# Shaping a minibinder against a MaoC family acyl dehydratase

The target is an acyl dehydratase of the MaoC family: MTTYFEDRSEGDTDRFGSYHVTEAEIVEFATTYDPQWFHTDPVRAESASIYGRLIASGWHTAAMTMRMLVDHRLRDAKALGALGVDDLRWPNPVFPGETLSVETEVVETRRSEGAPERGIVRTDVRTVDDTDETKLEMTPIVLYASREA

The starting design is a helical minibinder of 68 residues: NKPPFTPEQQEFIRVRMIKYIEHLEERKKNGQEITEKAKEKFFWIYANVKRFSPEEAEYYLKLFEALQ

Structure prediction before any mutation:
């Protein structure tokens, strides 16, 4: 089933995903992309970090969120690409052993003027853990192909 | 043995606890139950508060118990 611009409606909500976060993947991601010691050194993080434990890089949280978005919304969509992301925030850290899910709400759909074959969908995205505590908020701006007549 | 928390670490942990209690209060306001996972997280933060202030930890415990 293929999702086009017309299949996204303002006010639509969804909740999906079940991403279990491991210490090993936190270290692996951070070693490559964000090698600050509180993301790569569990022993030092536990003893000296203001967080008291190893935490995921905020960028890793965004990557895990994107993986769930791909698996549950975008894989079978006519998404042509993202134009940007508004209001990216990391309200709370992600710890090893937490399980993440995504909640979405479509907040704007707008057909491109003069280009009836595509439109923009803005979606509020909230990544939560298994206690429903918010780990990430953002509003991706995604261009979708339209069903042309 | 873990070193004592610095004043900056203490403040971060305190803020973390306050935010978490506010989160649980919002869940209760919306009719949502406090799960076993939510209780485990509370007690993890509580243990860290207790390391530098048993008195503050007791205060947060009372707030948490009032939510149930």
């Amino acid at each position: 089933m293929t999702t086009y611009f017309e299949d996204r409606s303002e006010g639509d909500t969804d909740r999906f995903g079940s991403y279990h976060v491991t210490e090993a993947e936190i270290v692996e991601f951070a070693t490559t992309y964000d090698p600050q010691w509180f993301h790569t050194d569990p022993v030092r993080a536990e003893s000296a970090s203001i967080y008291g434990r190893l935490i995921a890089s905020g960028w890793h949280t965004a990557a895990m969120t994107m993986r769930m978005l791909v698996d549950h919304r975008l894989r079978d969509a006519k998404a042509l690409g993202a134009l940007g992301v508004d209001d990216l925030r990391w309200p709370n850290p992600v710890f090893p052993g937490e399980t993440l899910s995504v909640e979405t709400e479509v907040v704007e759909t707008r057909r491109s003027e003069g280009a009836p074959e595509r439109g923009i969908v803005r979606t509020d995205v909230r990544t939560v853990d298994d206690t429903d505590e918010t780990k990430l908020e953002m509003t991706p701006i995604v261009l979708y192909a339209s069903r042309e007549a | 043995n873990k070193p004592p928390f610095t004043p900056e670490q203490q403040e971060f942990i305190r803020v973390r606890m306050i935010k978490y209690i506010e989160h649980l209060e919002e869940r209760k306001k919306n009719g949502q139950e406090i799960t076993e996972k939510a209780k485990e997280k509370f007690f993890w933060i509580y243990a860290n508060v207790k390391r530098f202030s048993p008195e503050e930890a007791e205060y947060y415990l009372k707030l948490f118990e009032a939510l149930q």

Every structure and binding outcome here comes from computation rather than experiment.

The binder spans two patches. Its N-terminal loop and early helix 1 lie along target residues E46 to Y51. Further on, helices 1 and 2 meet the acidic target loop from D130 to E133, with binder K41 forming salt bridges to target E98, D129 and E133. Each mutant is built on the current lead and compared with it.

## The helical face

What does W44H+L63A do? Prediction: affinity is essentially unchanged, so the starting design stays. Binder W44 rests against target R53 and F95, while L63, in helix 3, has no lasting target contact. The mutant cannot be placed reliably, so the smaller ring's contacts are unknown.

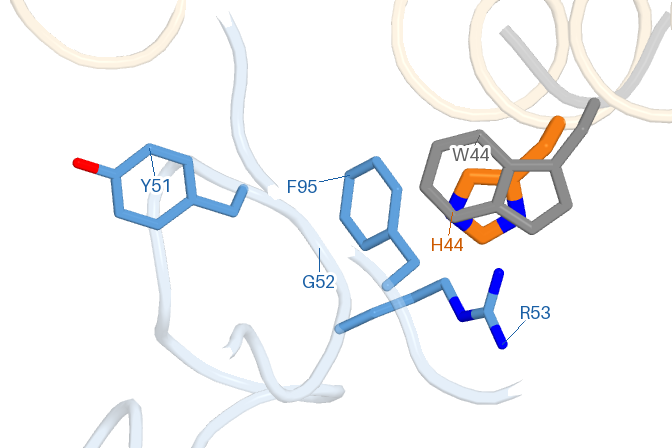
W44H near target Y51, G52, R53 and F95, with the old side chain gray, the new one orange and target residues blue. Each close-up shows one of several predicted models, with close polar atoms joined by dashes; the discussion ignores those that don't recur across predictions.

How does F12V+H23N+A38S fare? Prediction: affinity decreases, and the changes are dropped. Binder F12 covers target I50 and Y51, H23 hydrogen-bonds to the backbone of target T131, and A38 touches that same threonine. Smaller or more polar replacements may weaken both patches, though the mutant's position is uncertain.

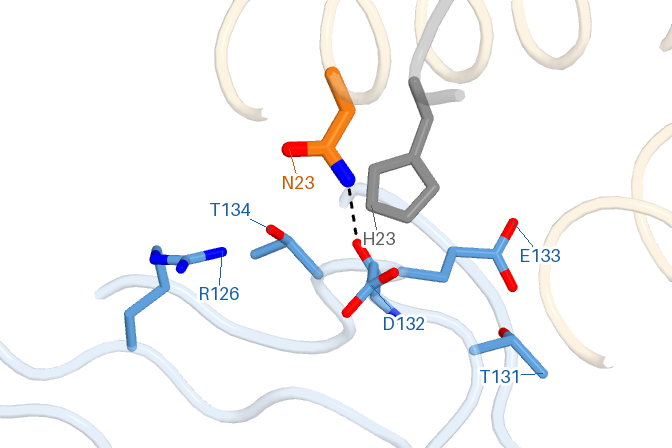
H23N beside target T131, D132 and E133.

What about K19R+Y20E in helix 1? Prediction: affinity decreases, leaving the starting design in place. Binder K19 hydrogen-bonds to the backbone of target P91, and Y20 leans on target E133. No dependable pose emerges, but glutamate beside glutamate could be repulsive.

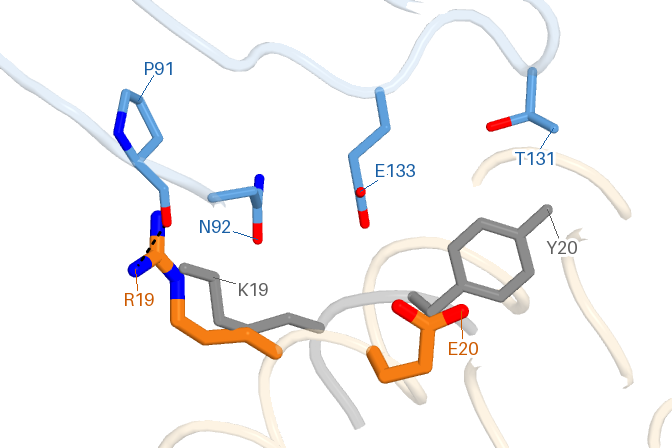
K19R+Y20E near target P91, N92, T131 and E133.

What follows from R27K+N48L? Prediction: affinity increases, and this becomes the current lead. Binder K27 keeps arginine's salt bridge to target D132. L48 settles against target Y51 and G52, where asparagine had no stable contact, plausibly burying more nonpolar surface.

Elsewhere, binder R16 trades its salt bridge with target E133 for packing against target Y51. Binder K19 loses its hydrogen bond, while binder R51 gains one to the backbone of target S47.

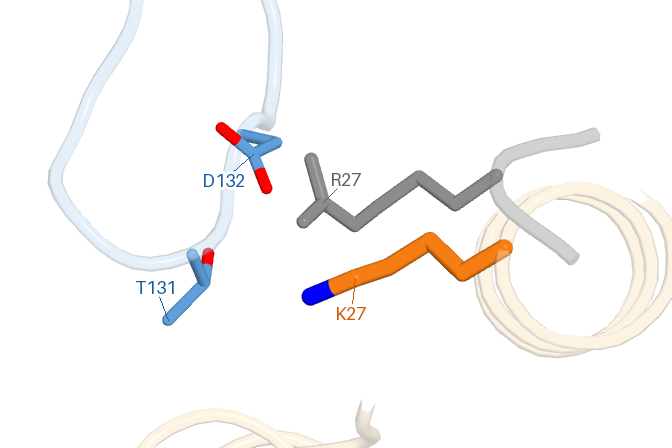
R27K beside target T131 and D132.

## Around the acidic loop

How does Q32S+K41V compare? Prediction: affinity decreases sharply, and the mutant is discarded. Binder Q32 only grazes target D132, whereas K41 has three salt bridges and a hydrogen bond to target T131. Valine can supply none of these, making it the likelier cause, although the new pose is unresolved.

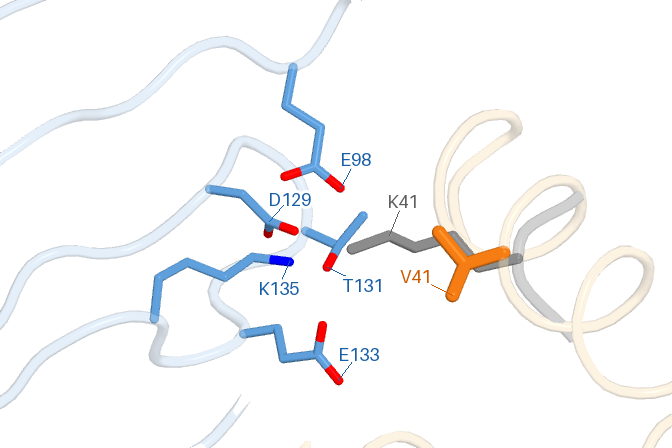
K41V among target E98, D129, T131, E133 and K135.

What happens with R16E+Y20L? Prediction: a large decrease in affinity, so neither change stays. Binder R16 lies against target Y51, and Y20 against target E133. Reversing a charge near an acidic surface and removing an aromatic ring could both hurt, but there is no trustworthy pose to check.

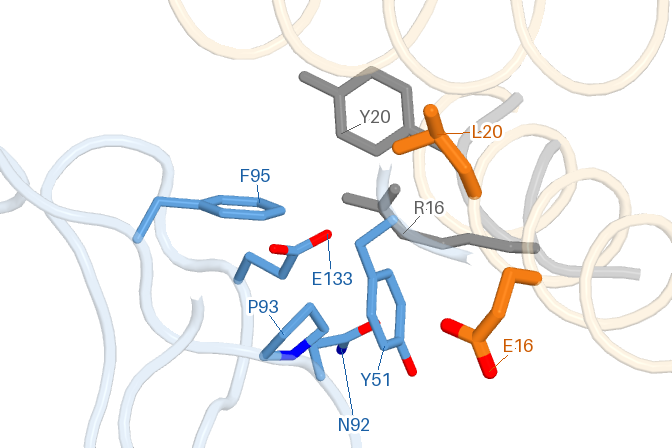
R16E+Y20L near target Y51, P93, F95 and E133.

Where does H23F+W44H take the design? Prediction: affinity increases, and both changes carry forward. Binder F23 gives up histidine's hydrogen bond but lies across target D132 and E133. H44 keeps tryptophan's contact with target R53, adds target G52 and hydrogen-bonds to the backbone of target Y51. Binder Y20, K27 and A38 lose contacts along the way.

W44H brought no predicted gain alongside L63A, so its value may depend on its surroundings, or F23 may matter more.

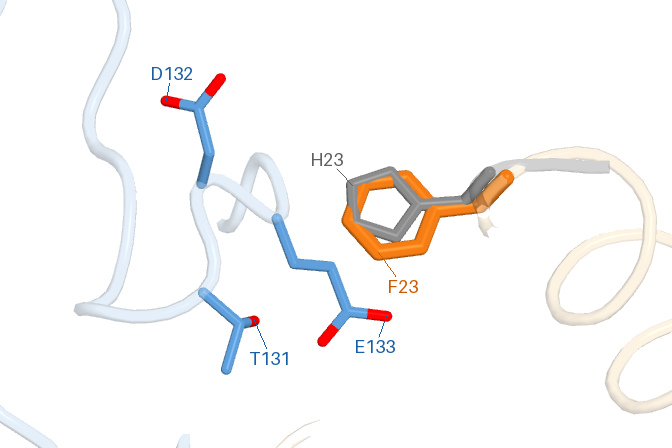
H23F beside target T131, D132 and E133.

## The N-terminal loop and helix 2

What does P3W+F5G do to the binder's loop? Prediction: affinity decreases, and the current lead stands. Binder P3 sits against target A48, but W3 merely brushes target S47 and S49. G5 loses phenylalanine's contact with target I50, and binder K2 and R51 let go of target S47. The loop seems to need a snug fit more than bulk.

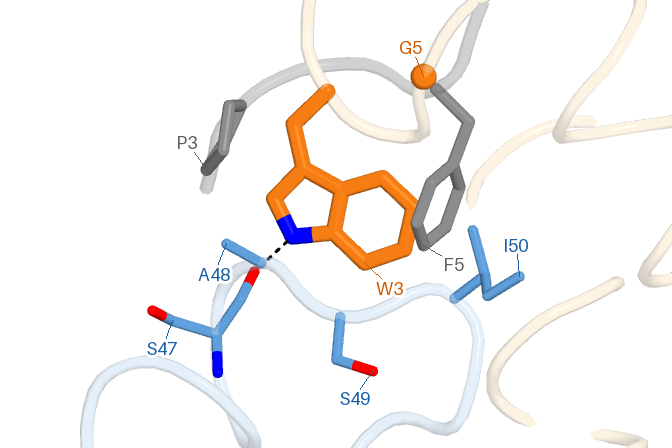
P3W+F5G along target S47, A48, S49 and I50.

And K2Y+P3V+F12M? Prediction: affinity increases, making this the current lead. Binder Y2 rests on target S47 as lysine did. V3 contacts target S47 and A48 and forms a backbone-to-backbone hydrogen bond with that serine, perhaps because valine has the amide hydrogen that proline lacks. M12 keeps phenylalanine's contact with target I50 but not with target Y51. Their separate contributions are unknown.

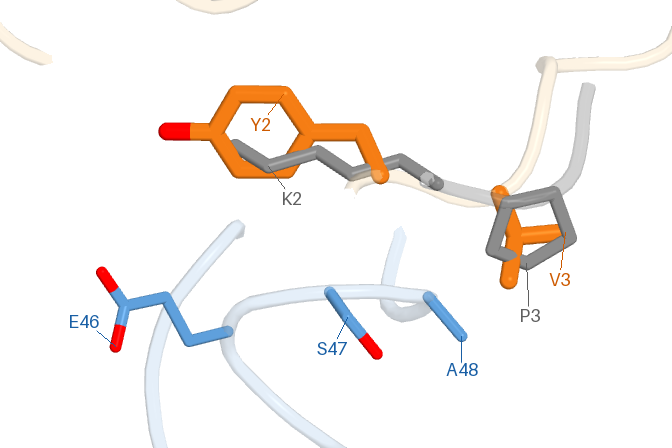
P3V and K2Y beside target E46, S47 and A48.

How does K37E+R51K perform? Prediction: affinity decreases steeply, and the pair is set aside. Binder K37 has a salt bridge to target D130, while E37, now sharing that residue's charge, just skims target T131. Binder K51 loses arginine's hydrogen bond to target S47, and V3 loses its backbone bond too. Both patches appear to loosen.

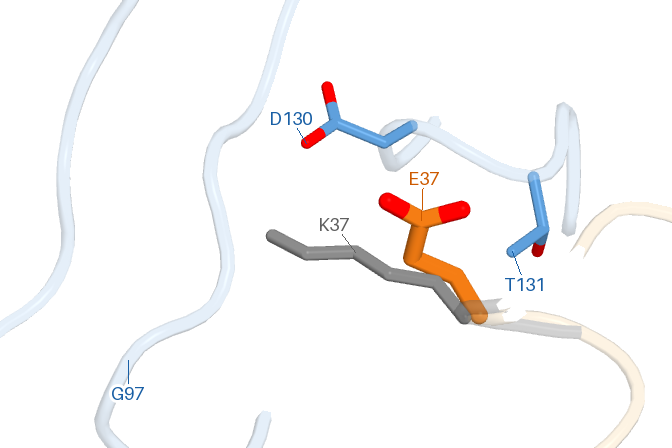
K37E near target G97, D130 and T131.

## The I50 and T131 contacts

What comes of F5V+Q9A+F23R? Prediction: a large decrease in affinity leaves the current lead in place. Binder F5 and Q9 both press on target I50, which shorter side chains may not reach. R23 might seem suited to target D132 and E133, where F23 sits, yet the combination has no reliable pose.

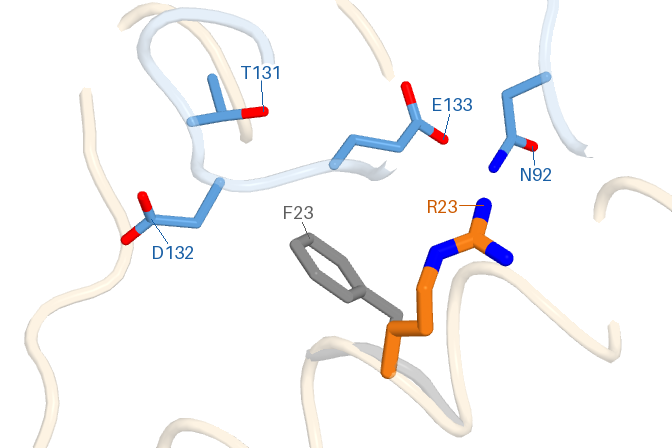
F23R near target T131, D132 and E133, with the mutant laid onto the earlier design's pose.

What is the effect of F5M+R51T? Prediction: affinity decreases greatly, and neither change is kept. Binder M5 makes only glancing contact with target I50, which phenylalanine covers. Binder T51, probably too short, loses arginine's hydrogen bond to target S47.

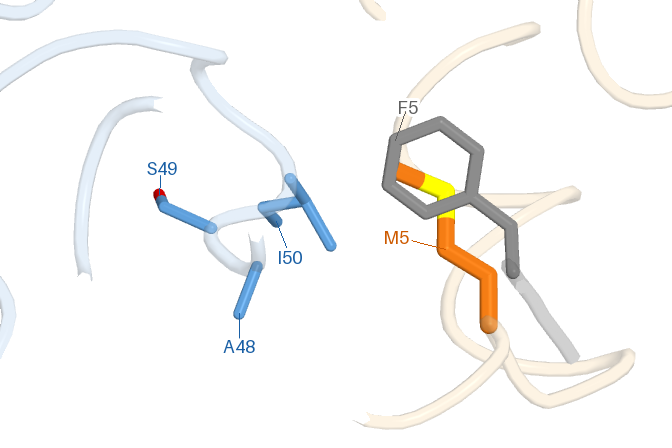
F5M beside target A48, S49 and I50.

How about Y20F+A38L? Prediction: affinity increases, and the mutant takes over as the current lead. In the preceding design, binder Y20 again touches target E133 and A38 touches target T131. F20 scarcely reaches the glutamate, while L38 keeps the threonine contact and binder K37 joins it. Leucine may fill that space better, though it is not tested alone.

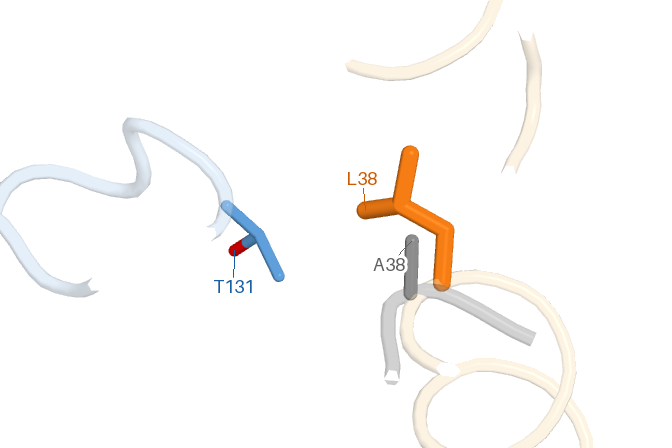
A38L against target T131.

## Backbone bonds and salt bridges

What does V3L+H44S change? Prediction: affinity decreases, so the current lead stays. Binder L3 retains the backbone bond to target S47 but loses valine's packing there and on target A48. S44 has none of histidine's contacts with target Y51, G52 and R53, suggesting that serine is too small.

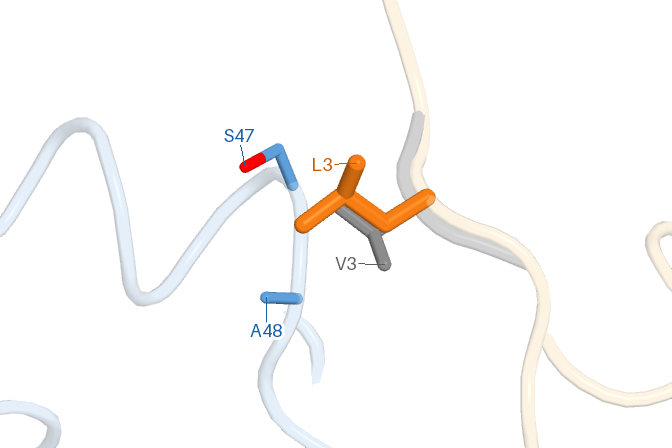
V3L beside target S47 and A48.

Where does L48Q+R51W land? Prediction: affinity decreases markedly, and both changes are dropped. Binder L48 lies against target Y51, and binder R51 bonds to the backbone of target S47. Polar glutamine and bulky tryptophan may suit those roles poorly, but the mutant's placement is uncertain.

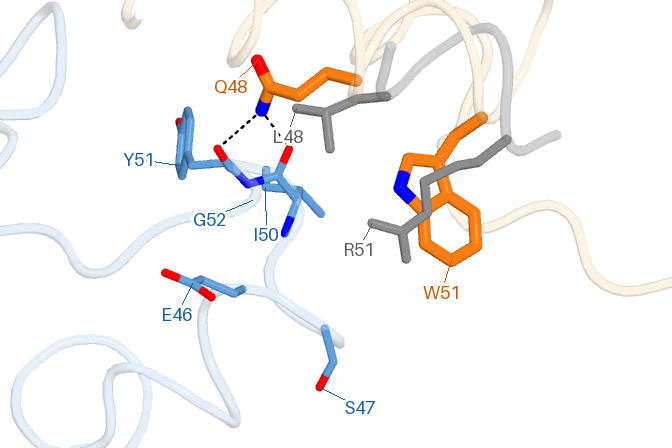
L48Q+R51W near target E46, S47, I50, Y51 and G52.

What results from Y2R+F20Y+K41R? Prediction: affinity decreases substantially, and the mutant is not kept. Binder R2 largely loses tyrosine's contact with target S47, while Y20, like phenylalanine, only grazes target E133. R41 keeps lysine's salt bridges to target D129 and E133 and adds one to target E98, with target K135 still close by. These contacts do not explain so large a drop.

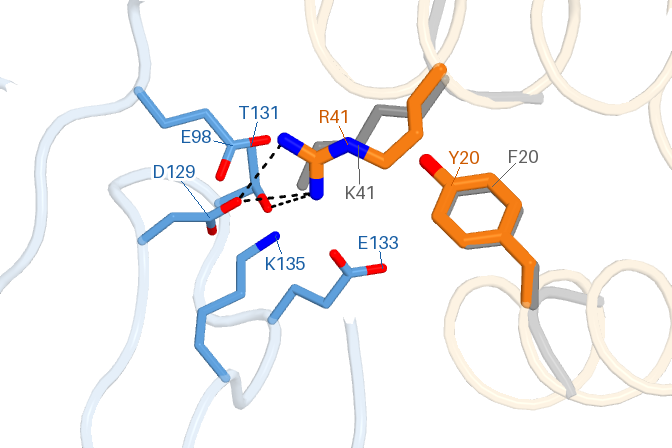
K41R+F20Y near target E98, D129, T131, E133 and K135.

## What the target wants

The best design carries K2Y+P3V+F12M+Y20F+H23F+R27K+A38L+W44H+N48L: NYVPFTPEQQEMIRVRMIKFIEFLEEKKKNGQEITEKLKEKFFHIYALVKRFSPEEAEYYLKLFEALQ

Its predicted affinity is far higher than the starting design's, and its interface is modelled with confidence.

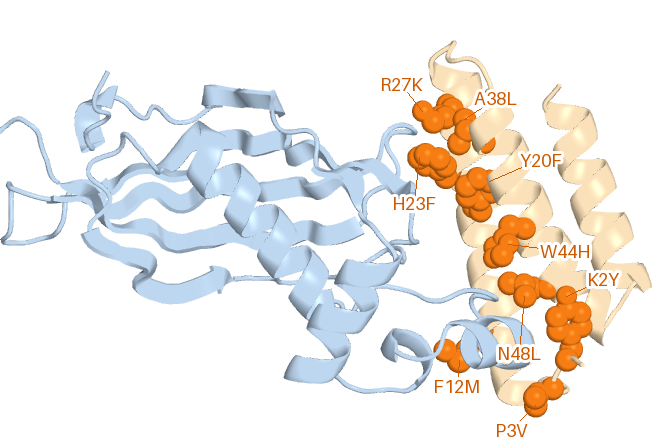
The final complex, with the target pale blue, the binder pale orange and side chains that differ from the start as orange spheres.

The predictions favor close packing along target S47 to R53. Binder Y2 and compact V3 fit against target S47, while F5, Q9, M12 and I13 surround target I50. Binder R16 and L48 cover target Y51. Hydrogen bonds to the target backbone come from binder V3's own backbone and the side chains of H44 and R51.

At the acidic loop, the predictions favor lysine mixed with nonpolar side chains. Binder K37 pairs with target D130, K41 pairs with target D129 and E133, and K27 bonds to the backbone of target T131. Binder L38 rests on that threonine, and F23 spans target D132 and E133.

They argue against acidic residues at binder positions 16, 20 and 37, very small side chains at 5 and 44, bulk at 3, and replacing binder F5, K41 or R51, even with similar residues. Because every mutant combines changes, these preferences remain inferences.